# Designing a minibinder for bacterial acylphosphatase

How can a small protein grip a surface that is charged, polar and oily at once? This site on bacterial acylphosphatase combines several arginines, a glycine-rich loop and exposed hydrophobic side chains. Polar groups buried by a binder need partners to replace the water they lose, while nonpolar ones need a matching shape.

Every structure and binding outcome here is predicted by computation, not measured.

Target sequence: MCRLIAIVRGRVQGVGYRMFVLEHAQRLGLTGYVRNLPDGEVEVVAEGREEALQSLLTYLHRGPLGAIVREVETYWSEPTGAFDRFFIAR

Starting binder, 94 residues: SEERREEFLRLLARALARRLSPEQKEALLEALEEALEEGRNVYDVVAAFFSENVGIDVDDVAEDVAEAGGFSDSEAIMRSPENARRFIEFIREQ

Structure prediction before any mutation:
């Protein structure tokens, strides 16, 4: 069990990125959230098996059709156990 | 449930379609049919279309519909291929 925090930069808001992340995170059995940040970035916080988190990270670098992902900044840490599902946060 | 997910898709389709001119709706439907035929993700096409032509974030509309109707996160997932044809039909009906 690991925790991943990712800050995604590029043309990533307004292009379906959050729903793309939600679908893949739920399919991978991850918990946490995805949200838009005020400066145009997207924040992803995810917890689960390391292999699933690495798969999610690959999806984060790709994004949906309309996205241009320029950077995915990552932080790894111990899981908090704070989440029981994966959701889009406000 | 599948019934709830289908209702979510219907409400989302209505919310999105009313933002379109008849010409934009026809263009969207044509793009969606092409995407379905090519095996591309229909939601990605919708999101790009609304971003480029309407200037709205479809994820926000989806969240608003989910909140208003009390849909769970699993009921408000619309990227699955089996829901794509239903969604296109709902758009056409608007």
């Amino acid at each position: 069990m690991c925790r991943l925090i990712a800050i995604v930069r590029g043309r990533v808001q307004g292009v379906g990125y959050r729903m793309f992340v939600l679908e893949h995170a739920q399919r991978l059995g991850l918990t946490g959230y995805v949200r838009n940040l005020p400066d145009g970035e997207v924040e992803v916080v995810a917890e689960g098996r390391e292999e699933a988190l690495q798969s999610l990270l690959t999806y984060l670098h790709r994004g949906p059709l309309g996205a241009i992902v320029r950077e995915v900044e990552t932080y790894w840490s111990e899981p908090t156990g704070a989440f029981d599902r994966f959701f889009i946060a406000r | 449930s599948e019934e709830r997910r289908e209702e979510f898709l219907r409400l989302l389709a209505r919310a999105l379609a009313r933002r379109l001119s008849p010409e934009q709706k026809e263009a969207l439907l044509e793009a969606l049919e092409e995407a379905l035929e090519e095996g591309r993700n229909v939601y990605d096409v919708v999101a790009a279309f609304f971003s480029e032509n309407v200037g709205i974030d479809v994820d926000d509309v989806a969240e608003d519909v989910a909140e208003a109707g009390g849909f769970s996160d699993s009921e408000a997932i619309m990227r699955s291929p089996e829901n794509a044809r239903r969604f296109i039909e709902f758009i056409r009906e608007q």

Each round edits the template, the best design so far. Residues belong to the binder unless marked as the target's.

## Round 1

Asp64, in helix 4, forms a salt bridge with target Arg90. What does Asp64 to Glu do?

Predicted binding is weaker, with no reliable pose. The charge is unchanged, so the extra length may be responsible.

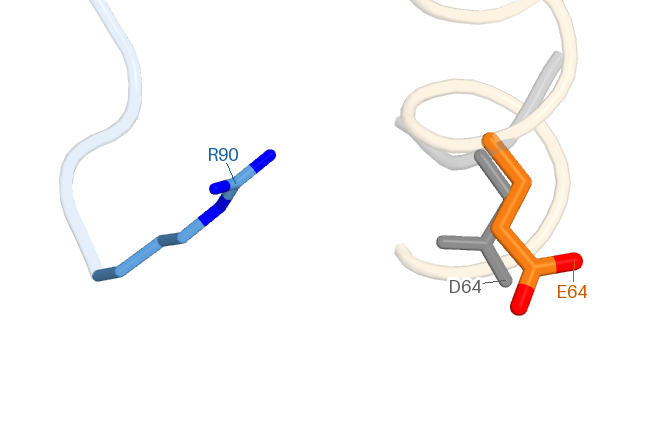
Asp64 to Glu near target Arg90, with the old side chain gray, the new one orange and target residues blue. In every panel, a dashed line is a polar contact in that particular model; only those that persist from model to model count as bonds in the text.

## Round 2

Loop residue Ile77 rests against target Gln26. How does Ile77 to Met fare?

Predicted binding is about the same, and the template stays. Met77 lies against target Glu23, while Asp44 loses contact with target Leu65, suggesting a roughly even trade.

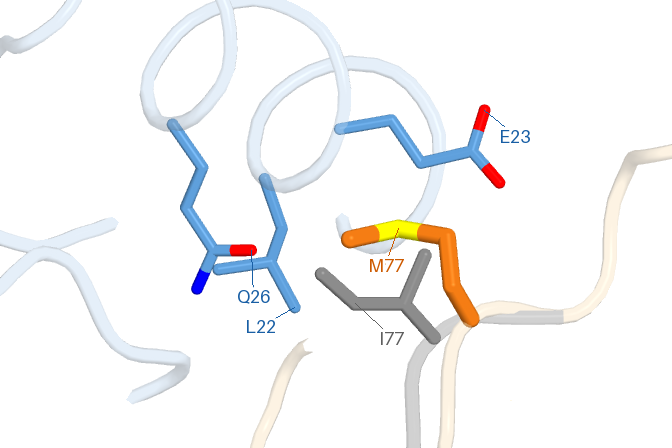
Ile77 to Met beside target Leu22, Glu23 and Gln26.

## Round 3

Ala47, in helix 3, grazes target Gly14, Val15 and Gly16. Loop residue Arg79 contacts target Met19 and Phe20 and pairs with target Glu23. What follows from Ala47 to Leu with Arg79 to Lys?

The variant is predicted to bind far more weakly and cannot be placed with confidence. Leucine may crowd the target loop, or lysine may replace arginine poorly.

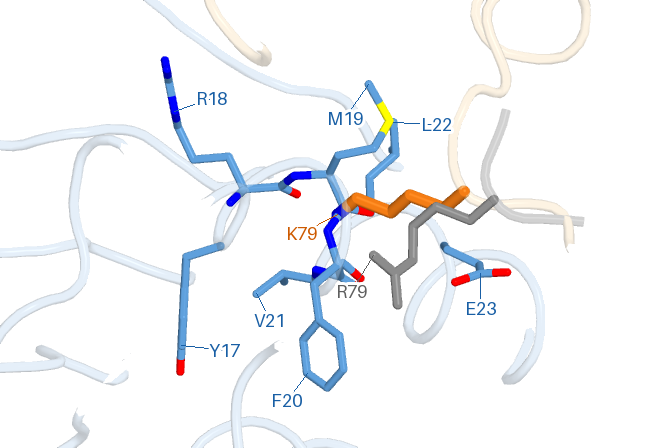
Arg79 to Lys, overlaid on the template pose, near target Met19, Phe20 and Glu23.

## Round 4

Asp60, in helix 4, makes a salt bridge to target Arg18. What about Asp60 to Lys?

This edit is predicted to destabilize the complex greatly, leaving its geometry uncertain. Reversing the charge probably turns attraction to the arginine into repulsion.

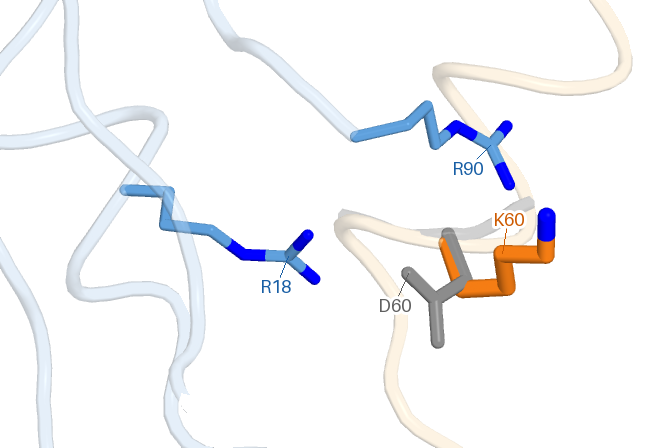
Asp60 to Lys, overlaid on the template pose, near target Arg18 and Arg90.

## Round 5

Asp64 pairs with target Arg90, loop residue Ala76 brushes target Met19, and Ile77 meets target Gln26. How do Asp64 to Glu, Ala76 to Val and Ile77 to His combine?

Predicted binding hardly changes, so the template is kept. Val76 grazes target Met19 and Leu22, and His77 contacts target Glu23. Glu64 has no lasting partner, but Glu63 and Glu67 now pair with target Arg90, which may compensate.

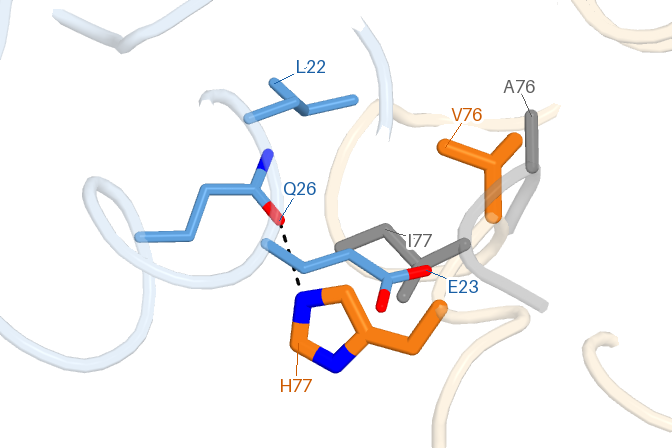
Ile77 to His and Ala76 to Val near target Leu22, Glu23 and Gln26.

## Round 6

Asp44, in helix 3, lies against target Pro64 and Leu65, and Ile77 against target Gln26. Loop residue Asp57 hydrogen-bonds to the backbone of target Gly14 and pairs with target Arg18. What comes of Asp44 to Val, Asp57 to Gly and Ile77 to Asn?

Predicted binding is much weaker, with no dependable pose. Glycine lacks the side chain that makes Asp57's bonds, a plausible cause, though the other edits may contribute.

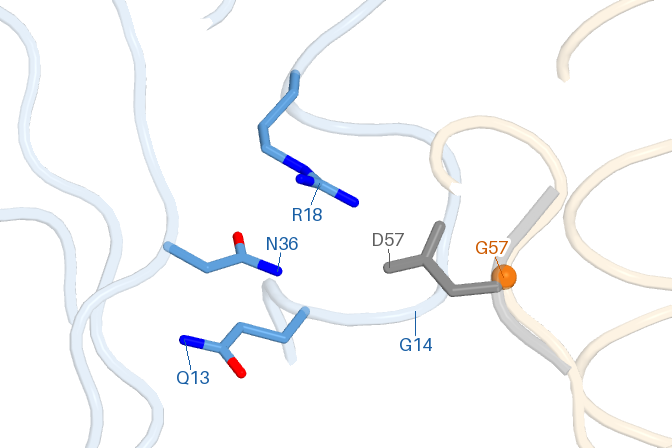
Asp57 to Gly, overlaid on the template pose, near target Gly14 and Arg18.

## Round 7

Loop residue Asp73 pairs with target Arg85 and rests on target Phe87. Asp64 pairs with target Arg90, and Ala76 brushes target Met19. What do Asp64 to Glu, Asp73 to Pro and Ala76 to Val do?

The variant is predicted to bind more tightly and becomes the template. Val76 sits against target Met19, Pro73 only skims target Met19 and Leu22, and Glu64 has no steady contact. Elsewhere, Ala48 reaches target Leu65, Ser51 hydrogen-bonds to target Arg11 and Glu67 pairs with target Arg90, while Asp44 and Arg79 lose some packing. Valine's larger nonpolar surface may help cover the methionine, but no single edit can be credited.

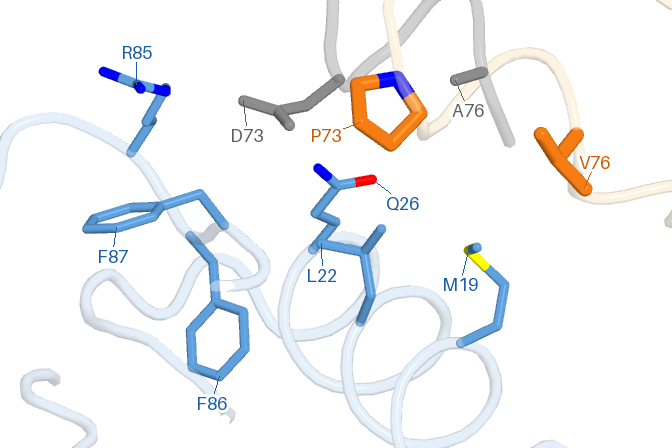
Asp73 to Pro and Ala76 to Val near target Met19, Leu22, Arg85 and Phe87.

## Round 8

Asp44 touches target Pro64, Asp57 links target Gly14 and Arg18, and Glu63, in helix 4, meets target Ile88. How do Asp44 to Trp, Asp57 to Leu and Glu63 to Trp fare?

Together they are predicted to destabilize the complex severely, and no clear pose emerges. Replacing three carboxylates with bulky hydrophobic groups may both crowd the site and reduce attraction to its arginines.

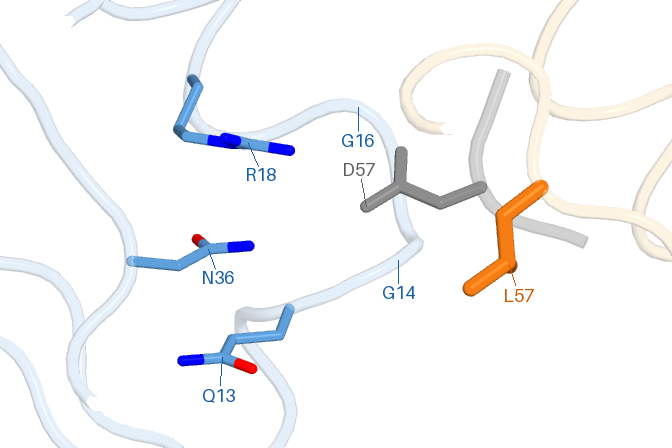
Asp57 to Leu near target Gly14, Arg18 and Asn36.

## Round 9

With Asp57 engaging target Gly14 and Arg18, what does Asp57 to His do alone?

Predicted binding is far weaker, and the binder's placement is uncertain. This isolates position 57: a mostly neutral ring probably cannot reproduce the carboxylate's combined hydrogen bond and salt bridge.

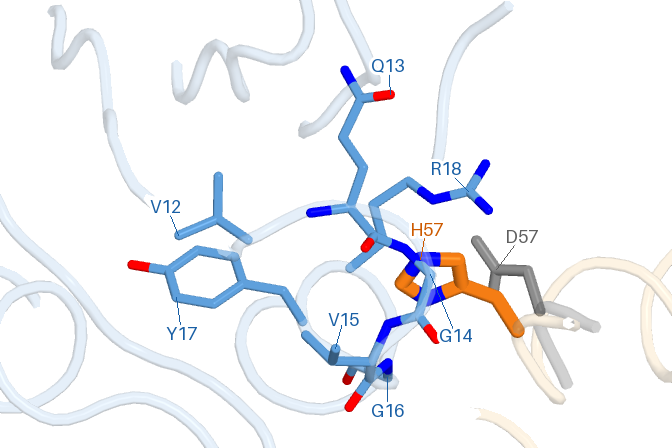
Asp57 to His, overlaid on the template pose, near target Gly14 and Arg18.

## Round 10

Tyr43, in helix 3, leans on target Met19, and Ile77 now contacts target Glu23. What follows from Tyr43 to Phe with Ile77 to His?

The design is predicted to bind much more weakly, without a trustworthy pose. His77 is tolerated in round 5, which casts suspicion on losing the tyrosine hydroxyl, but the backgrounds differ and the contacts offer no explanation.

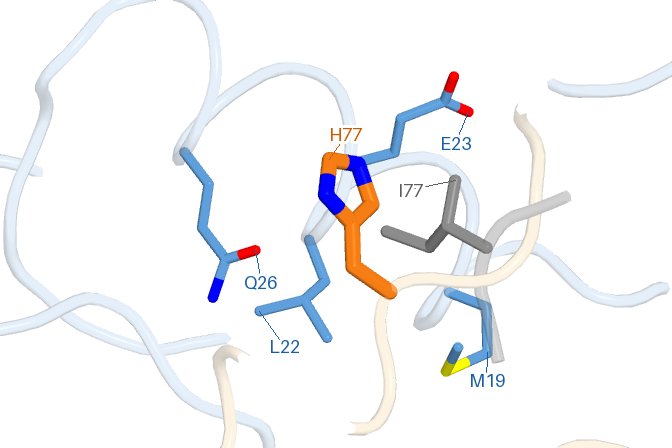
Ile77 to His near target Met19, Leu22, Glu23 and Gln26.

## Round 11

Asp59, in helix 4, nestles against target Gly16 and hydrogen-bonds to the backbone of target Arg18 and Met19. Asp57 holds target Gly14 and Arg18, and Arg79 pairs with target Glu23. What about Asp57 to Ser, Asp59 to Trp and Arg79 to His?

Predicted binding is far weaker, and the pose is unresolved. Aspartate suits the exposed backbone NH groups at the start of a target helix, where tryptophan probably fits poorly, though all three edits may matter.

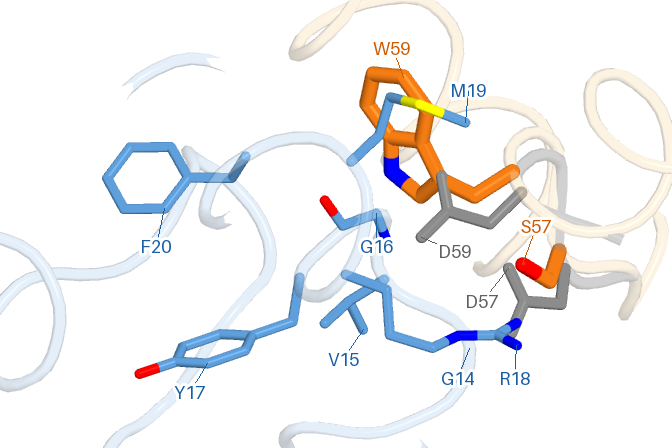
Asp59 to Trp and Asp57 to Ser, overlaid on the template pose, near target Gly14, Gly16, Arg18 and Met19.

## Round 12

Asp57 bridges target Gly14 and Arg18. In helix 4, Glu63 touches target Ile88 and Glu67 pairs with target Arg90. How do Asp57 to Thr, Glu63 to Ser and Glu67 to Trp combine?

They are predicted to destabilize the complex strongly, with no reliable placement. Losing three negative charges opposite an arginine-rich surface is a likely reason.

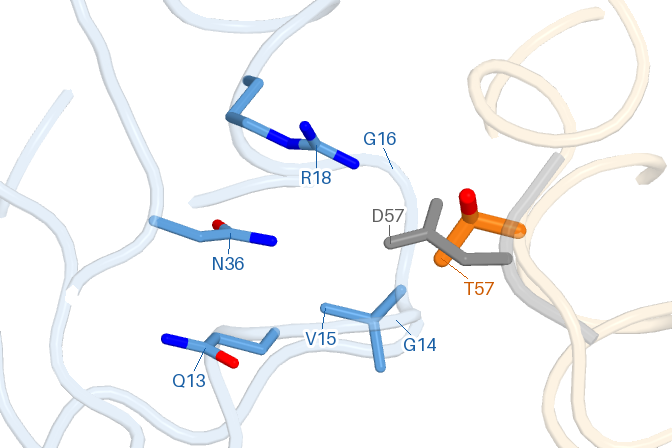
Asp57 to Thr, overlaid on the template pose, near target Gly14 and Arg18.

## Round 13

Asp44 contacts target Pro64, and Glu67 pairs with target Arg90. What comes of Asp44 to Pro with Glu67 to Lys?

Predicted binding is essentially unchanged, and the template stays. Pro44 skims target Val15, Pro64 and Leu65, and Lys67 has no stable partner. Ala48 and Ser51 lose contacts, but Tyr43 reaches target Gly16, Ala47 meets target Val15 and Asp57 hydrogen-bonds to target Asn36. These gains may offset the losses.

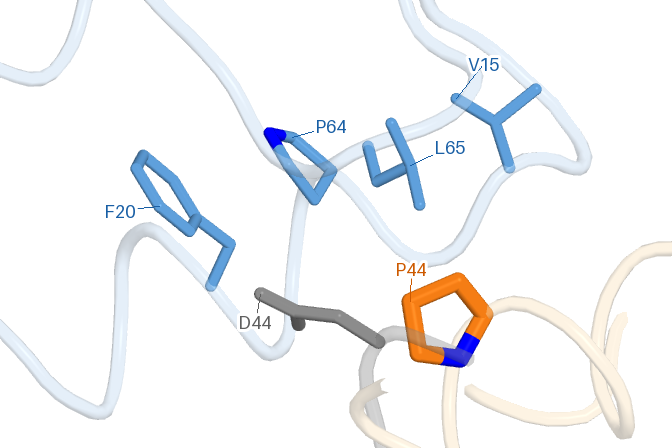
Asp44 to Pro near target Val15, Phe20, Pro64 and Leu65.

## Round 14

Asn83, in helix 5, has no steady contact with the target. What does Asn83 to Ile do?

The edit is predicted to stabilize the complex and joins the template. Ile83 makes no steady contact either. Arg79 loses its packing and salt bridge with target Glu23, but also its closeness to the like charge of target Arg27. The contacts do not clearly explain the gain.

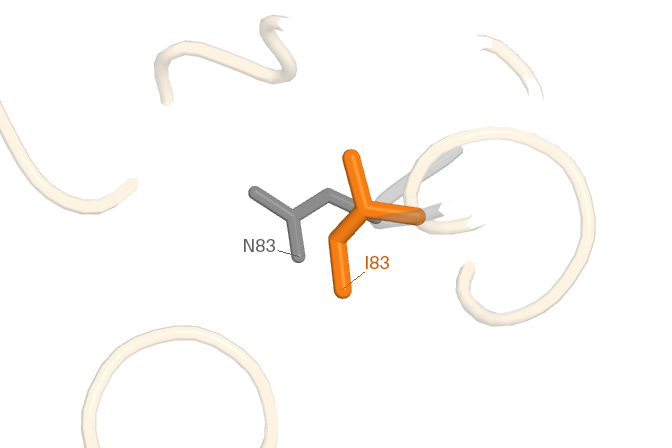
Asn83 to Ile, with no target residue close enough to draw.

## Round 15

Pro73 now rests against target Met19. How does Pro73 to Arg fare?

Predicted binding is much weaker. Arg73 only brushes target Met19, Leu22 and Ile88, and its positive charge may be unwelcome near the target's arginines.

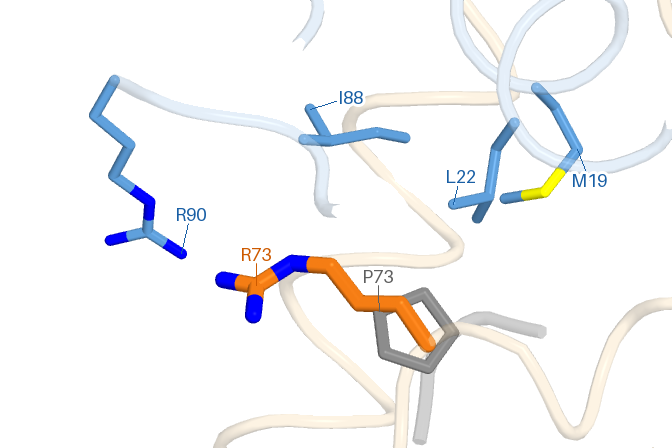
Pro73 to Arg near target Met19, Leu22, Ile88 and Arg90.

## Round 16

Loop residue Arg40 grazes target Leu65, and Ala62, in helix 4, lightly touches target Met19. What follows from Arg40 to Trp with Ala62 to Lys?

The variant is predicted to bind far more weakly, with no convincing pose. A long, charged lysine may fit badly beside the methionine, although the tryptophan could also be responsible.

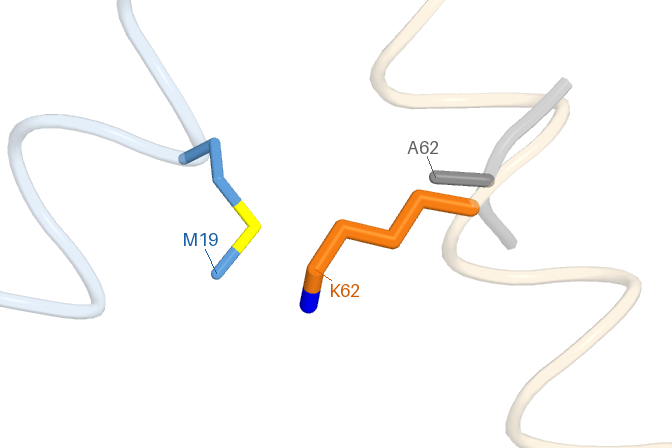
Ala62 to Lys beside target Met19.

## Round 17

Arg5, in helix 1, has no lasting target contact, while Pro73 lies on target Met19. What do Arg5 to Thr and Pro73 to Asp do?

Predicted binding is far stronger, making this the template. Thr5 also lacks a steady contact. The restored Asp73 pairs with target Arg85, rests on target Phe87 and hydrogen-bonds through its backbone to target Gln26. Asn41 gains a hydrogen bond to target Glu23, and Ile77 covers target Met19 and Leu22, while Asp59 loses its packing against that methionine. The recovered salt bridge may help, but both edits make the binder more negative and neither is tested alone.

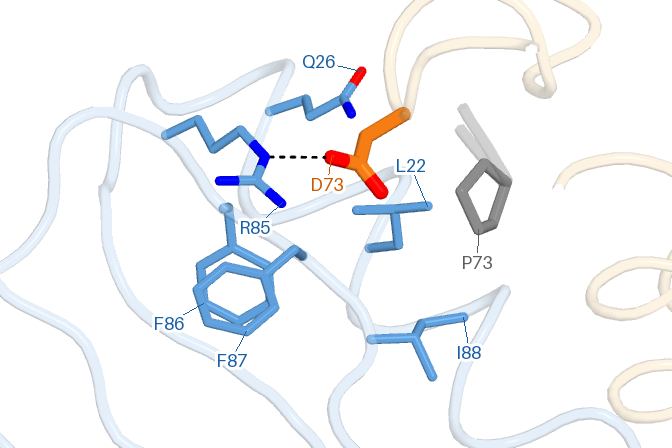
Pro73 to Asp, with the old binder overlaid on the new pose, near target Gln26, Arg85 and Phe87.

## Round 18

Asp57 holds target Gly14 and Arg18, Ala62 grazes target Met19, and Asp73 engages target Gln26, Arg85 and Phe87. What about Asp57 to Ser, Ala62 to Lys and Asp73 to Glu?

The trio is predicted to destabilize the complex greatly, leaving the pose in doubt. Losing the Asp57 carboxylate could suffice, judging from round 9, so this says little about Glu73.

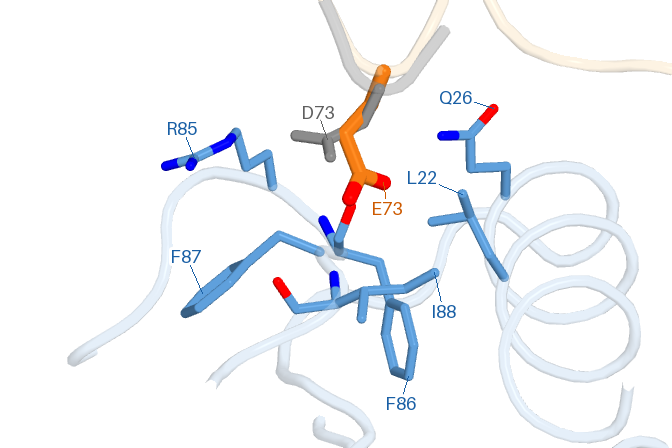
Asp73 to Glu, overlaid on the template pose, near target Gln26, Arg85 and Phe87.

## Round 19

Ser51, in helix 3, hydrogen-bonds to target Arg11 and the backbone of target Gly14. Ala62 borders target Met19, and Asp73 meets target Gln26, Arg85 and Phe87. How do Ser51 to Gly, Ala62 to Glu and Asp73 to Glu combine?

Predicted binding is much weaker, with no secure placement. Glycine removes a hydroxyl and may loosen the helix, while either glutamate may be too long. Extra negative charge apparently does not guarantee a gain.

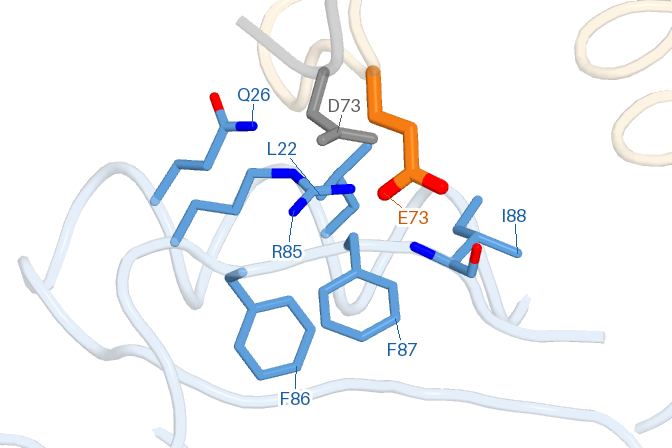
Asp73 to Glu in this variant, overlaid on the template pose, near target Gln26, Arg85 and Phe87.

## What this target wants

The best design comes from round 17 and is predicted to bind far more tightly than the start. Its net edits are Arg5 to Thr, Asp64 to Glu, Ala76 to Val and Asn83 to Ile.

Final binder: SEERTEEFLRLLARALARRLSPEQKEALLEALEEALEEGRNVYDVVAAFFSENVGIDVDDVAEEVAEAGGFSDSEVIMRSPEIARRFIEFIREQ

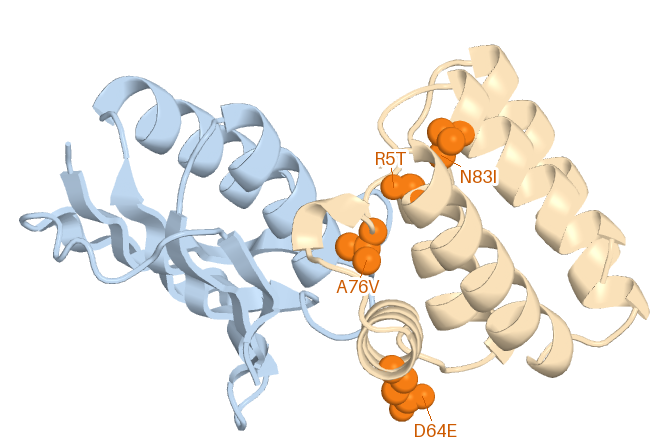
The final complex, with the target pale blue, the binder pale orange and side chains that differ from the start as orange spheres.

The predictions favor short, acidic side chains at 57, 59 and 60, gathered around target Arg18, with the first two also bonding to nearby target backbone. Single edits support this at 57 and 60. The favored design also has Asp73 facing target Arg85 and the Ser51 hydroxyl between target Arg11 and Gly14. Glu63 and Glu67 meet target Arg90, though the Glu67 pairing appears dispensable.

Beside these polar contacts, the predictions favor nonpolar cover for target Met19, supplied by Tyr43, Val76 and Ile77. They disfavor replacing Asp57 or placing positive charge at 60 or 73. Larger side chains at 47, 59 and 62 also look risky, although that evidence comes only from combined edits.